Designing a minibinder against ribosomal RNA large subunit methyltransferase H

How does a small helical protein hold a surface that is partly greasy and partly charged? This site on ribosomal RNA large subunit methyltransferase H, from Gammaproteobacteria, sets aromatic and aliphatic side chains beside acidic ones. Covering nonpolar groups is generally favorable, but taking water away from a carboxylate has a cost.

Target sequence: MVRLEIIAIGNKPPSWLRDGVDEYRRRMPRECSISVREIPLPKRTKSTPSAQCIKVEAEKIRGALVPDSRTVAMDVKGKGWSTEELSQHLMRWMTDYQSVQFVVGGPDGLEKDIVECADDVWSLSRLTFPHAFVPVLITEQLYRAWTMINRHPYHR

Starting binder, 68 residues: SLEEEIEKLMSEAMELVKGNPPMYGIVEFLLKLMKRNSSKEQAIKYLKELKEMLEEWVEEQEEEEASQ

Computed backbone of the complex, before any changes:
Amino acid sequence: MVRLEIIAIGNKPPSWLRDGVDEYRRRMPRECSISVREIPLPKRTKSTPSAQCIKVEAEKIRGALVPDSRTVAMDVKGKGWSTEELSQHLMRWMTDYQSVQFVVGGPDGLEKDIVECADDVWSLSRLTFPHAFVPVLITEQLYRAWTMINRHPYHR
Amino acid sequence: SLEEEIEKLMSEAMELVKGNPPMYGIVEFLLKLMKRNSSKEQAIKYLKELKEMLEEWVEEQEEEEASQ
Repeated sequence: MVRLEIIAIGNKPPSWLRDGVDEYRRRMPRECSISVREIPLPKRTKSTPSAQCIKVEAEKIRGALVPDSRTVAMDVKGKGWSTEELSQHLMRWMTDYQSVQFVVGGPDGLEKDIVECADDVWSLSRLTFPHAFVPVLITEQLYRAWTMINRHPYHR
Repeated sequence: SLEEEIEKLMSEAMELVKGNPPMYGIVEFLLKLMKRNSSKEQAIKYLKELKEMLEEWVEEQEEEEASQ
């Protein structure tokens, strides 16, 4: 049994994105569940440096990390896993861990130390795109990988 | 009609990303997801929000090209 948790820095997304995440979450089996933890953006003024925001976000992320969990940092410079590669990782995670946490930074990205200390660094795309899209994209990719393990036609 | 406005907005969103195959694929997926999870009235609001995000993204790409 493994818990897959998406830790996303960001303000409340449009409800259709959240409902889309829930659509795929409901399709996941009990032994491989997905959840999303949303961490609000720190309040900013015109004088607030980006580095301060990144540091506050990192402190909140570290507070949400579980010590025995595998940590996957989401970063455009990470590895571009294929569905096959993700399914292989998912099989290993289900065997070796009770928890895997996917960490998604805010608009300014993740603190470097969080990325450097992560067990994996995963890239959904080399393109930058609105980070509000990231949780549903991760969720769909995890569902697709699960269906590949179980030979469900969705993955095709 | 609402359907006509939805189709127009969807077409406009796809036009913004047609020159970028990876982004085209992402937006196509998101549009299908939105239609499944929204009423027609909600979809118009959400499509306008999505278009604004994509227009900002396009502007950023054009600024990078102009600075080269």

All structures and outcomes here are computed predictions, and none has been measured. Each trial makes one edit to the reference, the best design so far, which is initially the starting binder.

Trial 1. Arg36, on the binder's second helix, forms a salt bridge with target Glu23. What does Arg36His do?

Result: Predicted binding is weaker, and the edit is dropped. His36 only grazes Glu23. Histidine is shorter and mostly uncharged, so it probably cannot replace the ion pair.

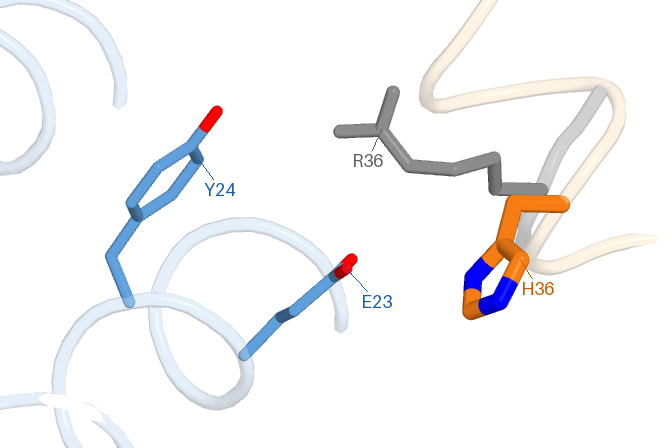
Arg36His near target Glu23 and Tyr24, with the old side chain gray, the new one orange and target residues blue. Here and below, any dashes link polar atoms that lie close in one sampled model; some don't hold up in repeat predictions, and the text doesn't count them.

Trial 2. Tyr46, on the binder's third helix, hydrogen-bonds to target Ser15 and rests against Trp16. How does Tyr46Phe fare?

Result: It comes out behind in the prediction, so tyrosine stays. Phe46 touches target Trp16 and Phe133, but the Ser15 bond disappears, as does a bond from binder Trp57 to the backbone of target Thr128. A wholly nonpolar ring seems less suitable here.

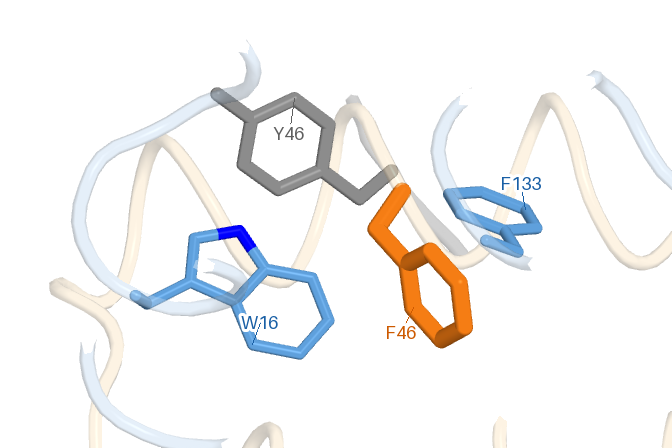
Tyr46Phe with target Trp16 and Phe133, the old binder laid onto the new pose.

Trial 3. What happens when Arg36Glu reverses the charge of the binder residue paired with target Glu23?

Result: The edit is expected to hurt and is not kept. Glu36 finds no lasting partner, and binder Asn37 loses touch with target Asp19. The likely cause is that attraction to Glu23 gives way to repulsion.

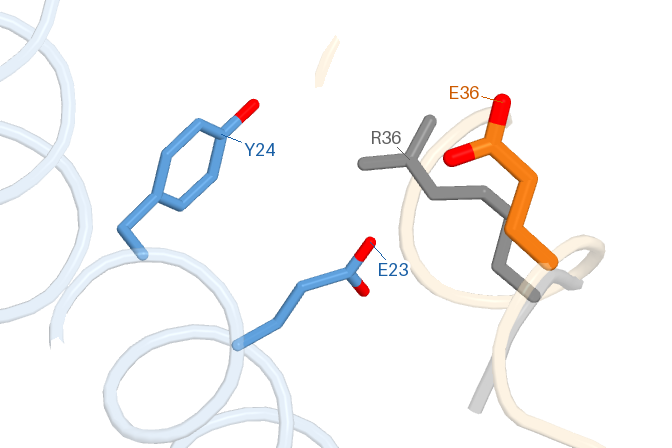
Arg36Glu beside target Glu23 and Tyr24.

Trial 4. Phe29, on the binder's second helix, lies against target Tyr24, Leu137 and Glu140. What comes of Phe29Trp?

Result: Predicted binding is about the same, and the reference stands. Trp29 keeps those neighbors, reaches target Val136 and hydrogen-bonds to Tyr24. Elsewhere, binder Met53 leaves target Phe133, so gains and losses may cancel.

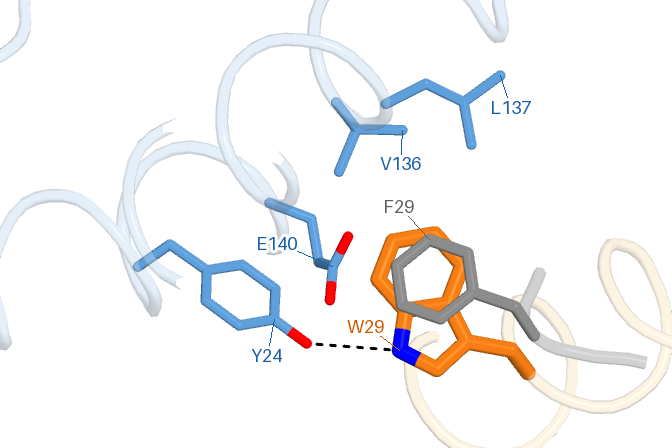
Phe29Trp among target Tyr24, Val136, Leu137 and Glu140.

Trial 5. Tyr46Leu puts a branched side chain where the binder's ring meets target Ser15 and Trp16. What follows?

Result: Predicted binding is far weaker, and the edit is discarded. The variant cannot be placed reliably on the target, so its contacts are unknown. Losing both the flat ring and its polar group may cost more than losing the hydroxyl alone.

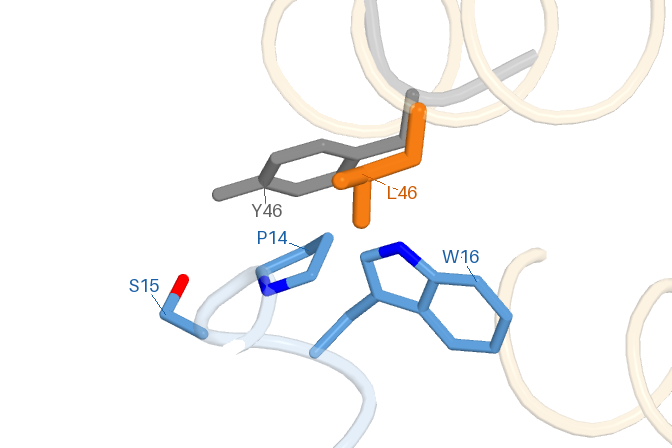
Tyr46Leu laid onto the earlier design's pose, with target Pro14, Ser15 and Trp16.

Trial 6. Tyr46His puts a smaller, nitrogen-containing ring where the binder meets target Ser15 and Trp16. What follows?

Result: The variant comes out far ahead in the prediction and becomes the reference. His46 lies against Trp16 without bonding to Ser15. The new contacts are elsewhere: binder Glu49 hydrogen-bonds to target Trp16, binder Arg36 hydrogen-bonds to target Tyr24, and binder Met53 meets target Pro14. A compact polar ring plausibly lets the surrounding side chains settle more closely.

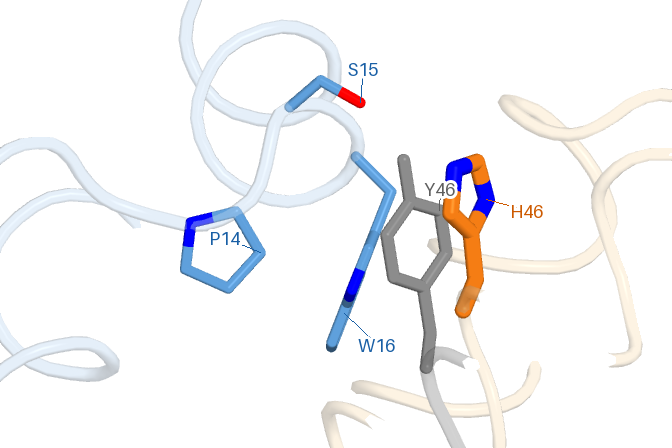
Tyr46His beside target Pro14, Ser15 and Trp16.

Trial 7. Leu30, on the binder's second helix, touches target Trp16 and Phe133. How does Leu30Tyr compare with the new reference?

Result: The two are about level in the prediction, and leucine stays. Tyr30 adds contacts with target Leu17, Gly20 and Val136, including a hydrogen bond to the Leu17 backbone. Binder Asn20 and Pro22 gain contacts along the target loop from Leu127 to Phe129, but binder Ile26 and Phe29 give up some of theirs. The larger ring appears to redistribute contact without improving the fit.

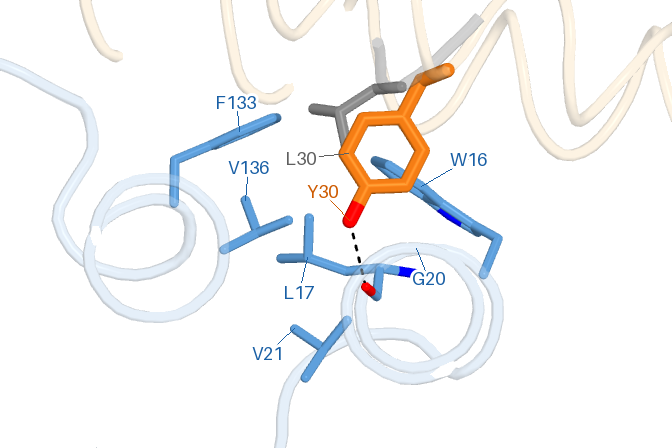
Leu30Tyr with target Trp16, Leu17, Gly20, Phe133 and Val136, the old binder laid onto the new pose.

Trial 8. Binder Arg36 now pairs with target Glu23 and bonds to Tyr24, while sitting near the like charge of target Arg27. What is the effect of Arg36Leu?

Result: Predicted binding is weaker, so arginine remains. Leu36 makes no stable contact, binder Asn37 loses its hydrogen bond to Glu23, and binder Met53 leaves target Pro14. Arginine's polar interactions apparently outweigh any repulsion from Arg27.

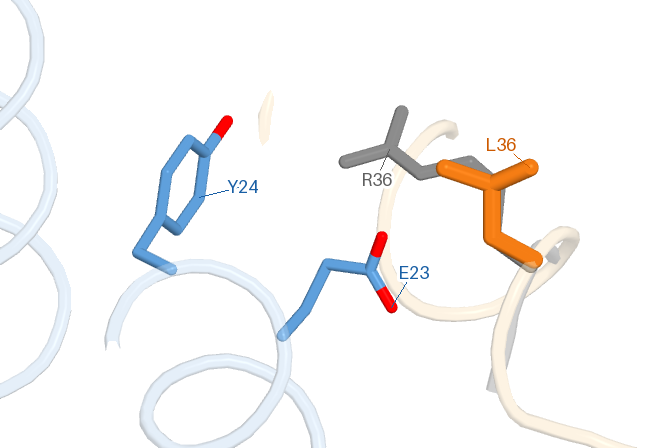
Arg36Leu near target Glu23 and Tyr24.

Trial 9. Leu33, on the binder's second helix, sits against target Gly20 and Val136. What does Leu33Phe change?

Result: Predicted binding hardly moves, and the edit is left out. The binder shifts, with Phe33 meeting target Asp19 and Glu23, and contacts elsewhere rearrange as in trial 7. The ring may not fit in leucine's place, yet find a comparable seat nearby.

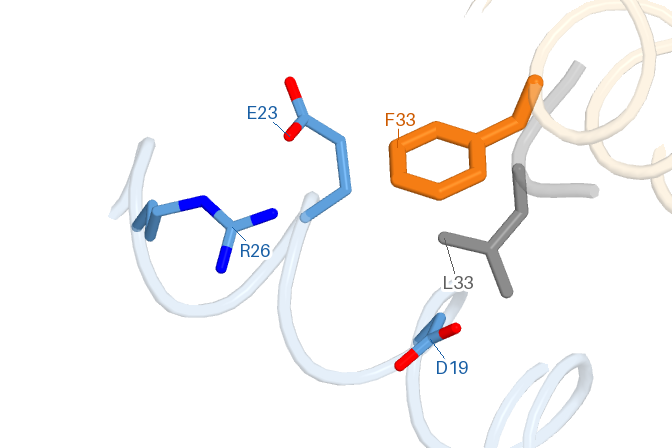
Leu33Phe with target Asp19, Glu23 and Arg26, the old binder laid onto the new pose.

Trial 10. Binder Phe29 still touches target Tyr24, Leu137 and Glu140. How does Phe29Trp fare with His46 in place?

Result: The prediction is again essentially unchanged, and phenylalanine stays. Trp29 adds target Val136, while binder Arg36 loses its bond to Tyr24 and binder Ile26 leaves Leu137. On either background, the extra ring area seems to bring no net benefit.

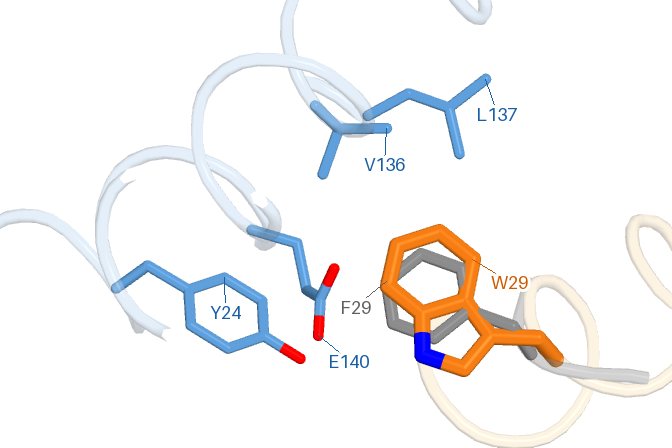
Phe29Trp beside target Tyr24, Val136, Leu137 and Glu140.

Trial 11. Ile26, on the binder's second helix, contacts target Phe129, Phe133 and Leu137. What happens with the shorter side chain of Ile26Val?

Result: It roughly ties in the prediction, leaving the reference as it is. Val26 keeps Phe129 and Leu137 but no longer reaches Phe133, perhaps at little cost because other binder residues cover that ring.

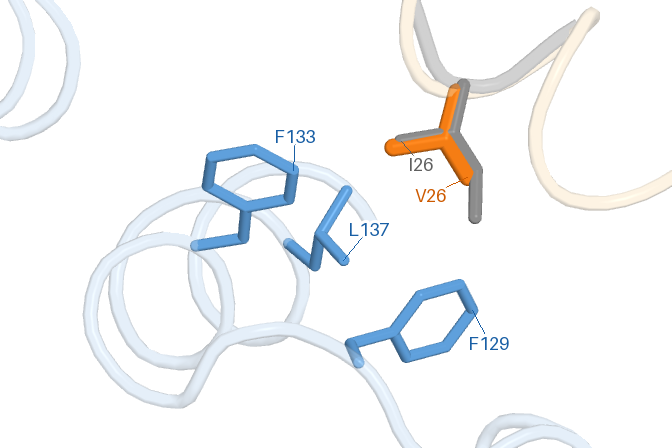
Ile26Val among target Phe129, Phe133 and Leu137.

Trial 12. Binder His46 rests against target Trp16. What does His46Val do?

Result: The variant falls far behind in the prediction, and histidine is retained. Val46 still touches Trp16, and binder Met23 gains target Pro130, but the hydrogen bond from binder Glu49 to Trp16 is gone. As with leucine, an aliphatic side chain seems a poor substitute for a polar ring.

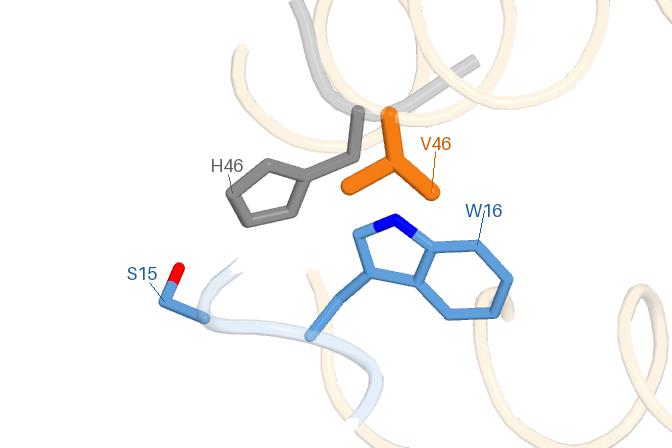
His46Val next to target Ser15 and Trp16.

Trial 13. Met34, on the binder's second helix, also leans on target Trp16. How does Met34Ile compare?

Result: Predicted binding is much the same, so methionine stays. Ile34 keeps the Trp16 contact, with gains and losses elsewhere. Either nonpolar side chain appears adequate.

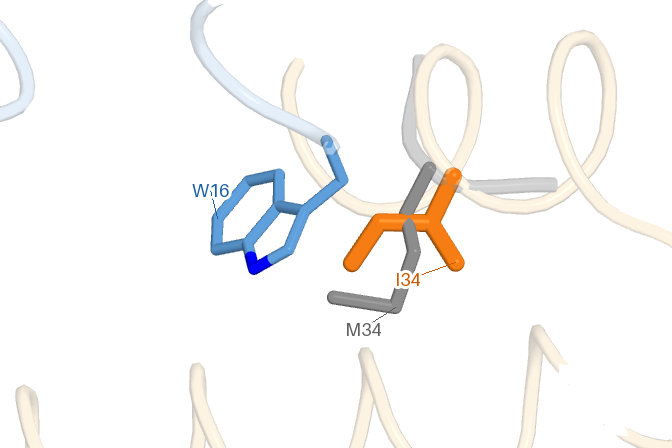
Met34Ile beside target Trp16.

Trial 14. Glu49, on the binder's third helix, touches target Pro14 and hydrogen-bonds to Trp16. What comes of Glu49Trp?

Result: The edit is expected to make little difference and is not adopted. Trp49 spreads over target Pro14, Trp16, Leu17, Ala132 and Phe133. The hydrogen bond is lost, however, and binder Leu50 and Ile26 leave Trp16 and Phe133 respectively. The new packing may only repay what it displaces.

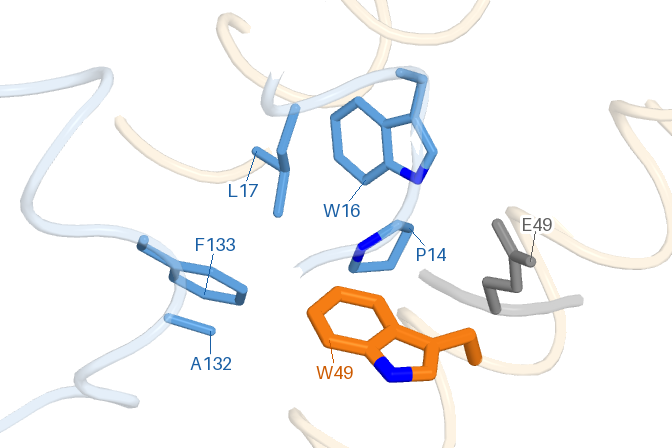
Glu49Trp with target Pro14, Trp16, Leu17, Ala132 and Phe133.

Trial 15. Ser38, in a binder loop, just brushes target Trp16. What is the effect of Ser38Tyr?

Result: Predicted binding is stronger, and this variant becomes the reference. Tyr38 hydrogen-bonds to target Asp19. Binder Asn20 and Pro22 gain contacts along the target loop from Leu127 to Phe129, while binder Ile26 leaves Phe129 and binder Phe29 leaves target Leu137 and Glu140. The same rearrangement brings no gain in trials 7 and 9, so tyrosine's reach to Asp19 is the likelier explanation.

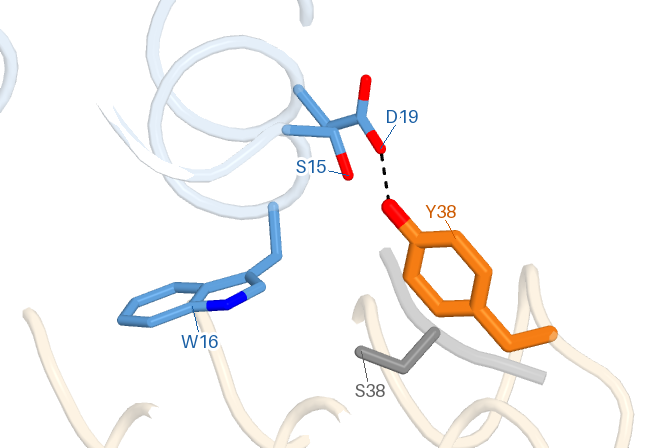
Ser38Tyr near target Ser15, Trp16 and Asp19.

Trial 16. In this reference, Asn37, at the end of the binder's second helix, has no persistent target contact. What does Asn37Leu do?

Result: It is expected to hurt, and asparagine stays. Leu37 lies against target Asp19 and Glu23, and the rearrangement elsewhere in trial 15 reverses. A nonpolar side chain probably screens these carboxylates from water without offering a hydrogen bond in return.

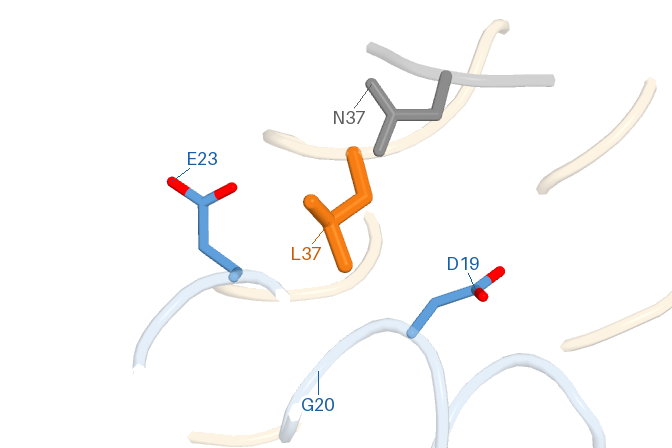
Asn37Leu beside target Asp19, Gly20 and Glu23.

The best design overall is Ser38Tyr/Tyr46His. Its predicted binding is far stronger than that of the starting binder, and its interface is modelled with confidence.

Final sequence: SLEEEIEKLMSEAMELVKGNPPMYGIVEFLLKLMKRNYSKEQAIKHLKELKEMLEEWVEEQEEEEASQ

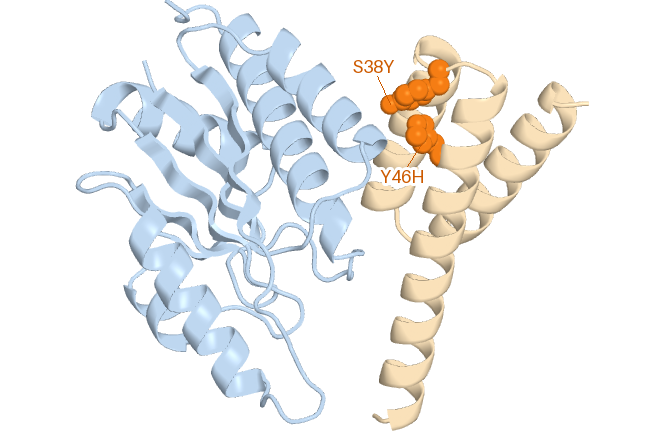
The final complex, with the target pale blue, the binder pale orange and the Ser38Tyr/Tyr46His side chains as orange spheres.

What does this target want from a binder? The predictions favor a nonpolar core over target Trp16 and Phe133, supplied by binder Met23, Ile26, Leu30, Met34, Leu50, Met53 and Leu54. Binder Phe29 covers target Tyr24, while binder Asn20, Pro22, Trp57 and Gln61 hold the target loop around Thr128. Larger rings at binder positions 29, 30, 33 and 49 bring no predicted gain, and modest nonpolar swaps at 26 and 34 are tolerated.

Polar chemistry separates the designs more sharply. The predictions favor a small polar ring, histidine, at binder position 46 against target Trp16, and tyrosine at 38 reaching target Asp19. Arginine is preferred at 36, although its salt bridge with target Glu23 is not among the final design's contacts. The choices to avoid are nonpolar side chains at 46, especially aliphatic ones, histidine, glutamate or leucine at 36, and leucine at 37 against the target's acidic patch.